Mutational Analysis of a Nanobody Against a DUF6968 Protein

The target was a DUF6968 domain-containing protein from Gammaproteobacteria.

Target sequence: MMPKIEEVRDIIATRELVYISSSGEREKATIEIGKPYQIENEAYVCPYRVGSLSYEHIYGSVGIDSFQALELSLKTMEAELIYWVRKKGGSFEFLGEPGTGLEKNA

Starting nanobody, numbered sequentially along the chain: QVQLQESGGGSVQPGGSLTLSCAASGYTFIRYAMGWFRQAPGKENEGVAAIAPVGGFTTYADSVKGRFTISRDNAKDTVYLRMNSLKPEDTAIYYCASGYGFSLAPHYYLYWGQGTQVTVSS

The predicted pose of the binder on its target:
């Protein structure tokens, strides 16, 4: 059973984005990633949050060590942002540029 | 080239059991979560069960809890779905998937198998 994650405690990095709805409304969005921590069975979880005032998803990927858990959570976080746009429409901006800055083409 | 190949589907009577297998190749299996999804006629794709890359952590759809068991054998690059106490509503095409986080949400999954039919009827 996946450990329940209700909040990202020991935050180690954040990014603020602007979410632009399909109607053009602009809203602050935040992504947060927390310190990986050990769970049972010698596995690690790296918690993260993506959200805004009107949307929130908190999750965490499990890895063989803290490094793998972190790597996997960065990938799932990117996947969650892509899903947000697919489900609700709109787009993200980071520092006034289109996108989230998490894409592999930087 | 990543390949996921399901097997073990078929027809059974209500109350019966089946075990599905999914053989993975072309990538480092232990780096990915695995999931089983199903699509019944006229319905949306539904996450059934998922398992973390390591540690034995699993999650299940409420409709299958206590009846289905997901497992993986990292030495054989294979994931399994043991389905007990099967019901007519379990009839669907079952898909194996591989991705980043073990979740019932399909958007975390990059690679998908071709599917295997499970039919539960008298």
């Amino acid at each position: 059973m996946m450990p329940k994650i209700e909040e990202v405690r020991d935050i180690i990095a954040t990014r603020e984005l602007v979410y632009i709805s399909s109607s053009g409304e602009r809203e602050k969005a935040t992504i947060e990633i927390g310190k990986p921590y050990q769970i049972e069975n010698e596995a690690y979880v790296c918690p993260y949050r993506v959200g805004s005032l009107s949307y929130e998803h908190i999750y965490g990927s499990v890895g063989i060590d803290s490094f793998q858990a972190l790597e996997l959570s960065l990938k799932t976080m990117e996947a969650e942002l892509i899903y947000w746009v697919r489900k609700k429409g709109g787009s993200f901006e980071f520092l006034g540029e289109p996108g989230t800055g998490l894409e592999k083409n930087a | 080239q990543v390949q996921l190949q399901e097997s073990g589907g078929g027809s059974v009577q209500p109350g019966g059991s089946l075990t599905l297998s999914c053989a993975a190749s072309g990538y480092t299996f232990i780096r990915y979560a695995m999931g089983w999804f199903r699509q019944a006629p006229g319905k949306e794709n539904e996450g059934v069960a998922a398992i973390a890359p390591v540690g034995g952590f699993t999650t299940y759809a409420d409709s299958v809890k206590g009846r289905f068991t997901i497992s993986r054998d990292n030495a054989k690059d294979t994931v399994y779905l043991r389905m007990n106490s099967l019901k007519p509503e379990d009839t669907a095409i079952y898909y194996c998937a591989s991705g980043y986080g073990f979740s019932l949400a399909p958007h975390y999954y990059l690679y998908w198998g071709q599917g295997t039919q499970v039919t539960v009827s008298s």

All structures were predicted, and every effect on binding was computed from those models rather than measured.

1. The first design combined p.Ile51Val and p.Phe57Tyr in CDR2 with p.Phe102Gly in CDR3. Ile51 had no steady contact, Phe57 lay against target Ile39, Glu40, Ala43 and Val62, and Phe102 touched target Met2 and Val62 while its backbone hydrogen-bonded to Tyr59. The predicted result was a gain in binding, and this design became the incumbent. Val51 stayed clear of the target, Tyr57 added Met2 and a hydrogen bond to the Glu40 backbone, and Gly102 kept its backbone bond. Binder Pro53 and Val54 also gained contacts, so removing the ring at 102 may have let CDR2 settle closer.

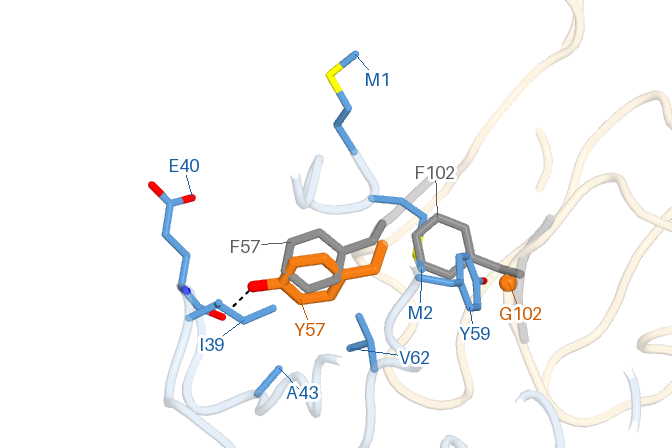
Mutations p.Phe57Tyr and p.Phe102Gly near target Met2, Glu40, Tyr59 and Val62, with old side chains gray, new ones orange and target residues blue. In every panel, a dashed line is a polar contact in that particular model; the text counts only contacts that most of the models share.

2. Next came p.Arg31Asp in CDR1 and p.His107Tyr in CDR3. Arg31 only grazed target Gln68, Glu71 and Leu72, whereas His107 rested on the helical target residues Ala79 and Tyr83 and hydrogen-bonded to Glu80. The incumbent remained by far the better predicted binder. The variant could not be placed reliably on the target, leaving no contacts to explain the loss.

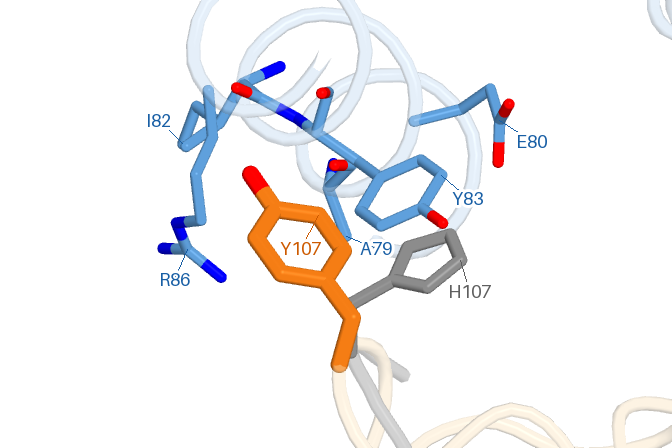
Mutation p.His107Tyr, laid onto the incumbent's pose, near target Ala79, Glu80 and Tyr83.

3. This design paired p.His107Tyr with p.Pro53Val in CDR2, where the proline touched target Gln68 and Leu72. Predicted binding rose, and both mutations were carried forward. Val53 contacted target Gly63 and Leu72, and binder Val54 reached Val62, although binder Ile30 lost its backbone bond to Gln68. Tyr107 retained the histidine's contacts and also packed against Glu80. Its larger ring probably covered the helix more fully, but comparison with design 2 suggested that any benefit depended on the accompanying residues.

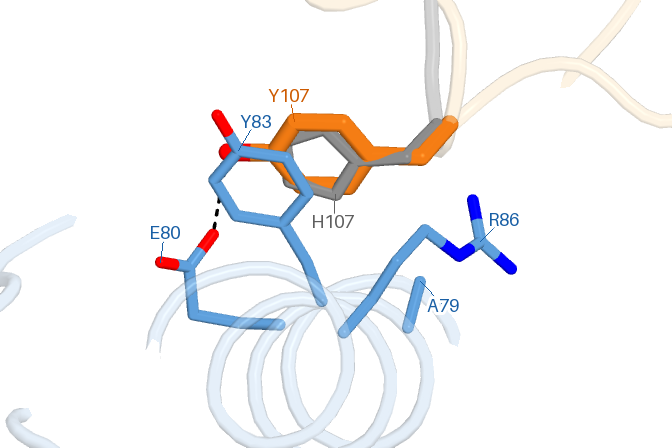
Mutation p.His107Tyr beside target Ala79, Glu80, Tyr83 and Arg86.

4. Two CDR2 mutations followed, p.Tyr57Arg and p.Thr59Gln. Tyr57 covered target Met2, Pro3, Ile39, Glu40, Ala43 and Val62 and bonded to the Glu40 backbone, while Thr59 scarcely reached Met2. The prediction was a large loss, and the pair was discarded. No dependable complex emerged. A flexible, charged arginine was plausibly a poor substitute for a ring on this mostly nonpolar patch, though the glutamine may have contributed.

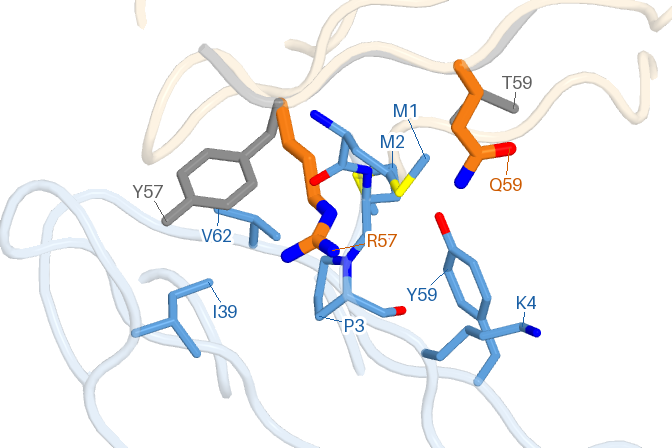
Mutations p.Tyr57Arg and p.Thr59Gln, laid onto the incumbent's pose, near target Met2, Ile39 and Val62.

5. CDR3 received p.Gly101Pro and p.Tyr108Lys. Gly101 brushed target Tyr59, Ser61 and Thr76. Tyr108 hydrogen-bonded to target Tyr48, His57 and Glu80 and lay against Tyr59, Thr76 and Ala79. The design was predicted to outperform the incumbent and replaced it. Pro101 packed against all three residues that glycine had brushed, and Lys108 kept the His57 bond and formed a salt bridge with Glu80. Binder Ala52 and Thr59 gained contact with target Met2, while binder Arg31 lost a salt bridge to Glu71 and binder Tyr100 a backbone bond to Ser61. Filling space, stiffening the loop and pairing charges probably outweighed these losses.

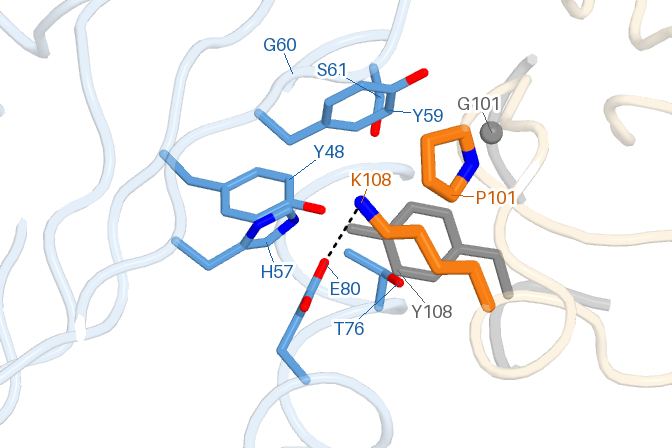
Mutations p.Gly101Pro and p.Tyr108Lys among target His57, Tyr59, Ser61, Thr76 and Glu80.

6. Here p.Val51Ile was joined by p.Tyr100Arg and p.Lys108Asn in CDR3. Val51 barely met target Met2, Tyr100 lay on the target helix at Leu72, Lys75 and Thr76, and Lys108 engaged His57 and Glu80. Modelled binding dropped sharply, so the incumbent stood. There was no trustworthy pose. Arginine may have been repelled by target Lys75, and asparagine could not preserve the salt bridge, but neither effect was isolated.

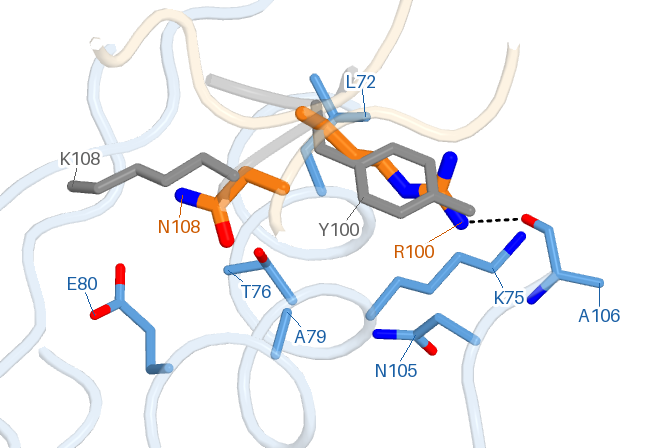
Mutations p.Tyr100Arg and p.Lys108Asn near target Leu72, Lys75, Thr76 and Glu80.

7. The mutations p.Pro101Gly and p.Tyr107His restored two starting residues. Pro101 sat against target Tyr59, Ser61 and Thr76, and Tyr107 covered Ala79, Glu80 and Tyr83 while hydrogen-bonding to His57 and Glu80. The computed verdict was a large loss, and neither reversion was kept. Gly101 made only glancing contact, and His107 held Glu80 and Tyr83 but lost His57 and Ala79. Although binder Lys108 gained packing on target Tyr59, the smaller side chains apparently left CDR3 fitting less snugly.

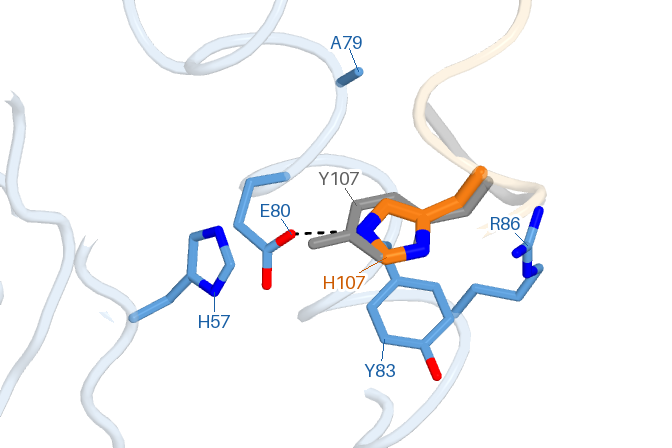
Mutation p.Tyr107His beside target His57, Ala79, Glu80 and Tyr83.

8. Two aromatic residues entered CDR3 through p.Ser103Trp and p.Lys108Tyr. Ser103 touched target Tyr59, and Lys108 bonded to His57 and paired with Glu80. The incumbent was predicted to bind much better and was retained. Trp103 found no partner beyond Tyr59. Tyr108 touched Ala79 and hydrogen-bonded to Glu80, but the salt bridge and the His57 bond disappeared. CDR2 lost contacts with target Ala43, Val62 and Leu72 while gaining Met1 and Pro3, suggesting that the added bulk shifted the binder.

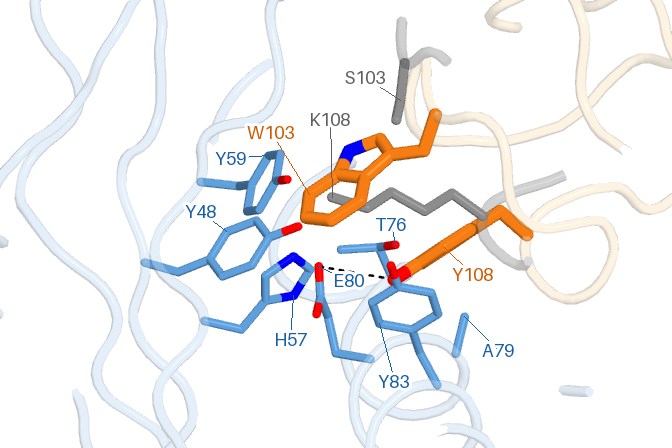
Mutations p.Ser103Trp and p.Lys108Tyr near target His57, Tyr59, Ala79 and Glu80.

9. This design combined p.Arg31Asp with p.Tyr57Phe. Arg31 skimmed target Gln68 and Leu72, while Tyr57 contacted Met2, Ile39, Ala43 and Val62 and bonded to the Glu40 backbone. Predicted binding rose, making this the incumbent. Asp31 hydrogen-bonded to target Gln68, binder Ile30 recovered its backbone bond to the same residue, and binder Lys108 gained a bond to target Tyr48. Phe57 packed on Ile39, Glu40, Ala43 and Val62, so the hydroxyl appeared dispensable. The short aspartate may have helped anchor CDR1, though design 2 indicated that it did not succeed in every background.

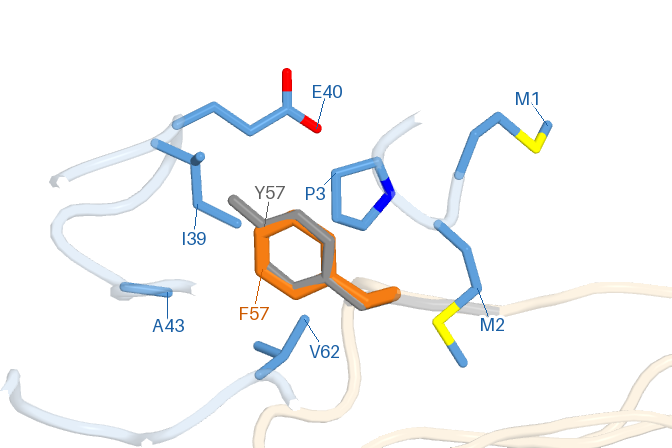
Mutation p.Tyr57Phe against target Ile39, Glu40, Ala43 and Val62.

10. The next mutations were p.Val51Asn and p.Ser103Ala. Val51 hardly touched target Met2, and Ser103 rested on target Tyr59. The binding prediction was a heavy loss, and the design was set aside. No credible pose was found, which such modest contacts did not explain. Position 51 usually points into a nanobody's core, where a polar asparagine might have unsettled CDR2.

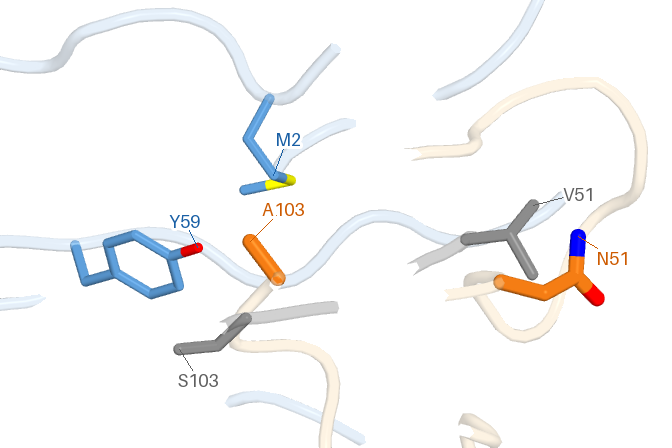
Mutations p.Val51Asn and p.Ser103Ala with target Met2 and Tyr59.

11. Three mutations were combined: p.Val53Tyr, p.Thr58Ile and p.Tyr100Phe. Val53 touched target Gly63 and Leu72, Thr58 in CDR2 shared a backbone hydrogen bond with Met2, and Tyr100 lay on Leu72, Lys75 and Thr76. The incumbent stayed far ahead in predicted binding. The variant had no reliable placement. Tyrosine may have overfilled a site that accommodated proline and valine, although either of the other mutations could have been responsible.

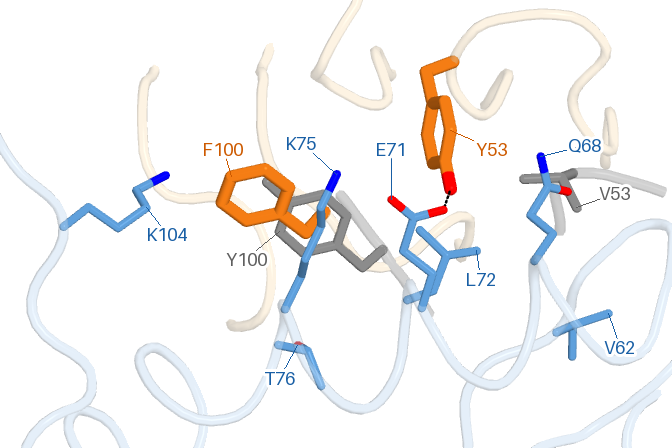
Mutations p.Val53Tyr and p.Tyr100Phe near target Val62, Leu72, Lys75 and Thr76.

12. This design carried p.Phe57Ile and p.Gly102Lys. Phe57 covered target Ile39, Glu40, Ala43 and Val62, and Gly102 bonded through its backbone to target Tyr59. Computed binding fell steeply, and the incumbent was unchanged. The complex could not be modelled with confidence. Isoleucine perhaps lacked the ring's breadth. Since position 102 had once held phenylalanine, any harm from lysine more likely reflected its charge near target Met2 and Val62 than its size alone.

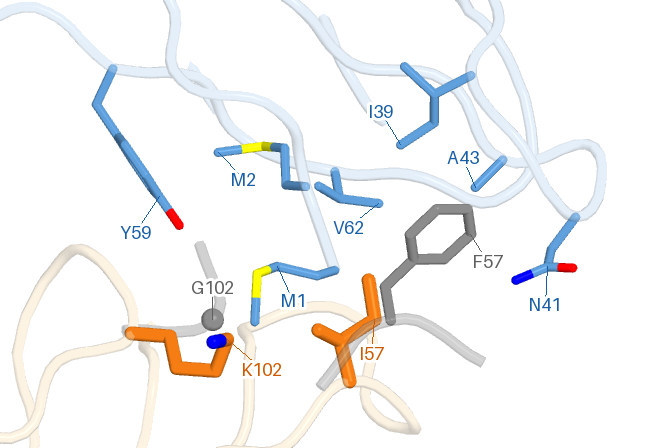
Mutations p.Phe57Ile and p.Gly102Lys near target Met2, Ile39, Tyr59 and Val62.

13. Next were p.Asp31Asn and p.Tyr107Trp. Asp31 hydrogen-bonded to target Gln68, and Tyr107 bonded to His57 and Glu80 while covering Ala79, Glu80 and Tyr83. A large loss was predicted, and both mutations were dropped. Asn31 preserved the Gln68 bond, but Trp107 touched only target Tyr83 and Arg86, forfeiting both hydrogen bonds. Binder Lys108 also lost its bond to target Tyr48. The bulky indole, lacking tyrosine's hydroxyl, was therefore the likelier cause.

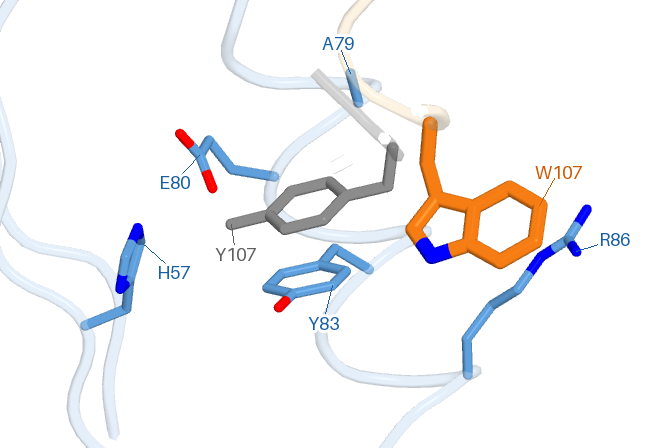
Mutation p.Tyr107Trp beside target His57, Glu80, Tyr83 and Arg86.

14. Three starting residues returned with p.Asp31Arg, p.Val53Pro and p.Tyr107His. Asp31 bonded to target Gln68, Val53 touched Gly63 and Leu72, and Tyr107 engaged His57, Ala79, Glu80 and Tyr83. The incumbent was expected to be much the stronger binder and kept its place. No convincing pose resulted. These three residues had coexisted in design 1, so their suitability seemed to depend on the mutations adopted since.

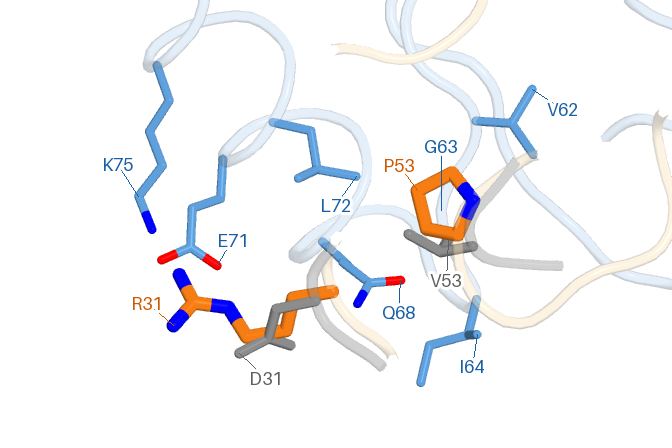
Mutations p.Asp31Arg and p.Val53Pro, laid onto the incumbent's pose, near target Gly63, Gln68, Glu71 and Leu72.

15. This design paired p.Gly56Leu in CDR2 with p.Tyr100Asn. Gly56 only brushed target Met1, while Tyr100 lay along Leu72, Lys75 and Thr76. Predicted binding dropped markedly, and the pair was rejected. The model gave no dependable pose. Asparagine probably could not cover the helix as tyrosine had, and leucine may have strained a turn that favored glycine.

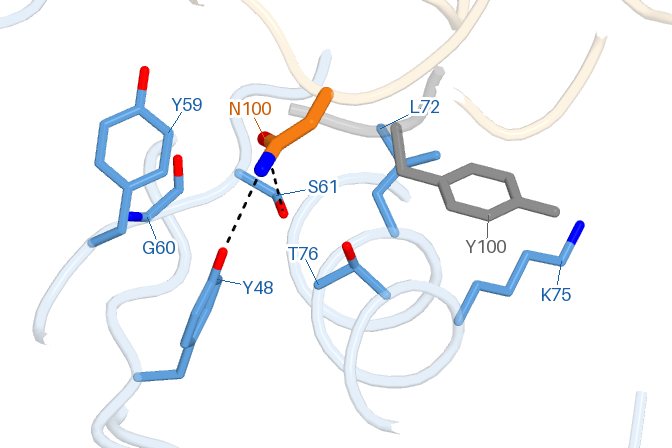
Mutation p.Tyr100Asn near target Leu72, Lys75 and Thr76.

16. The mutations p.Asp31Glu, p.Val54Thr and p.Gly102Pro touched all three CDRs. Asp31 bonded to target Gln68, Val54 nestled against Ala43, Val62 and Ile64, and the Gly102 backbone bonded to Tyr59. The prediction was a large loss, leaving the incumbent in place. No reliable complex was obtained. Threonine would have brought a hydroxyl to a nonpolar patch, and proline lacks the backbone amide hydrogen that the Tyr59 bond may have required. Blame could not be assigned to any one of the three.

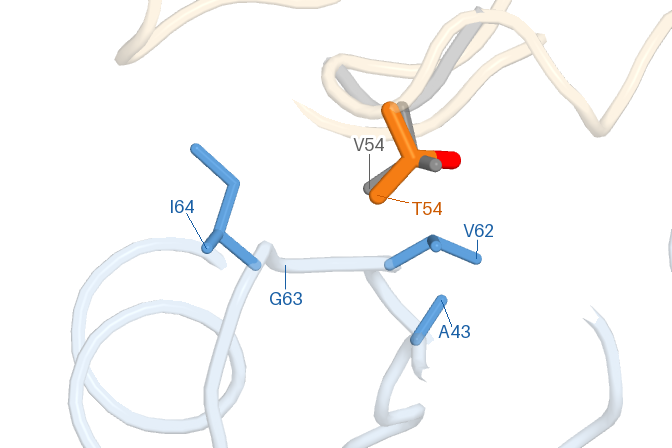
Mutation p.Val54Thr near target Ala43, Val62, Gly63 and Ile64.

Design 9 was the best overall, with a confidently modelled interface and far better predicted binding than the starting nanobody. It carried p.Arg31Asp, p.Ile51Val, p.Pro53Val, p.Gly101Pro, p.Phe102Gly, p.His107Tyr and p.Tyr108Lys.

Final sequence: QVQLQESGGGSVQPGGSLTLSCAASGYTFIDYAMGWFRQAPGKENEGVAAVAVVGGFTTYADSVKGRFTISRDNAKDTVYLRMNSLKPEDTAIYYCASGYPGSLAPYKYLYWGQGTQVTVSS

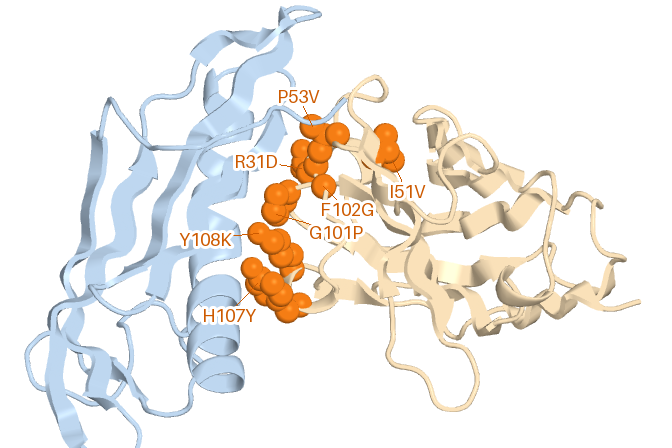
The whole final complex, with the target pale blue, the binder pale orange and side chains differing from the start as orange spheres.

For this target, the predictions favored compact nonpolar residues at binder positions 52 to 54 and an aromatic ring at 57, together covering target Met2, Ile39, Ala43, Val62, Ile64 and Leu72. In CDR3 they favored Tyr100 along the target helix, Pro101 between helix and strand, and small residues at 102 and 103 beside target Tyr59, with the backbone bond from 102 intact. Binder Tyr107 and Lys108 supplied hydrogen bonds, packing and a complementary charge around target His57 and Glu80, while Asp31 suited target Gln68 in the final background.

The predictions disfavored designs with charged or polar residues facing the nonpolar patch, extra bulk at 53, 103 or 107, replacements for Tyr100, or loss of the salt bridge from 108. Because every design changed several residues at once, these preferences applied most securely to the combinations tested.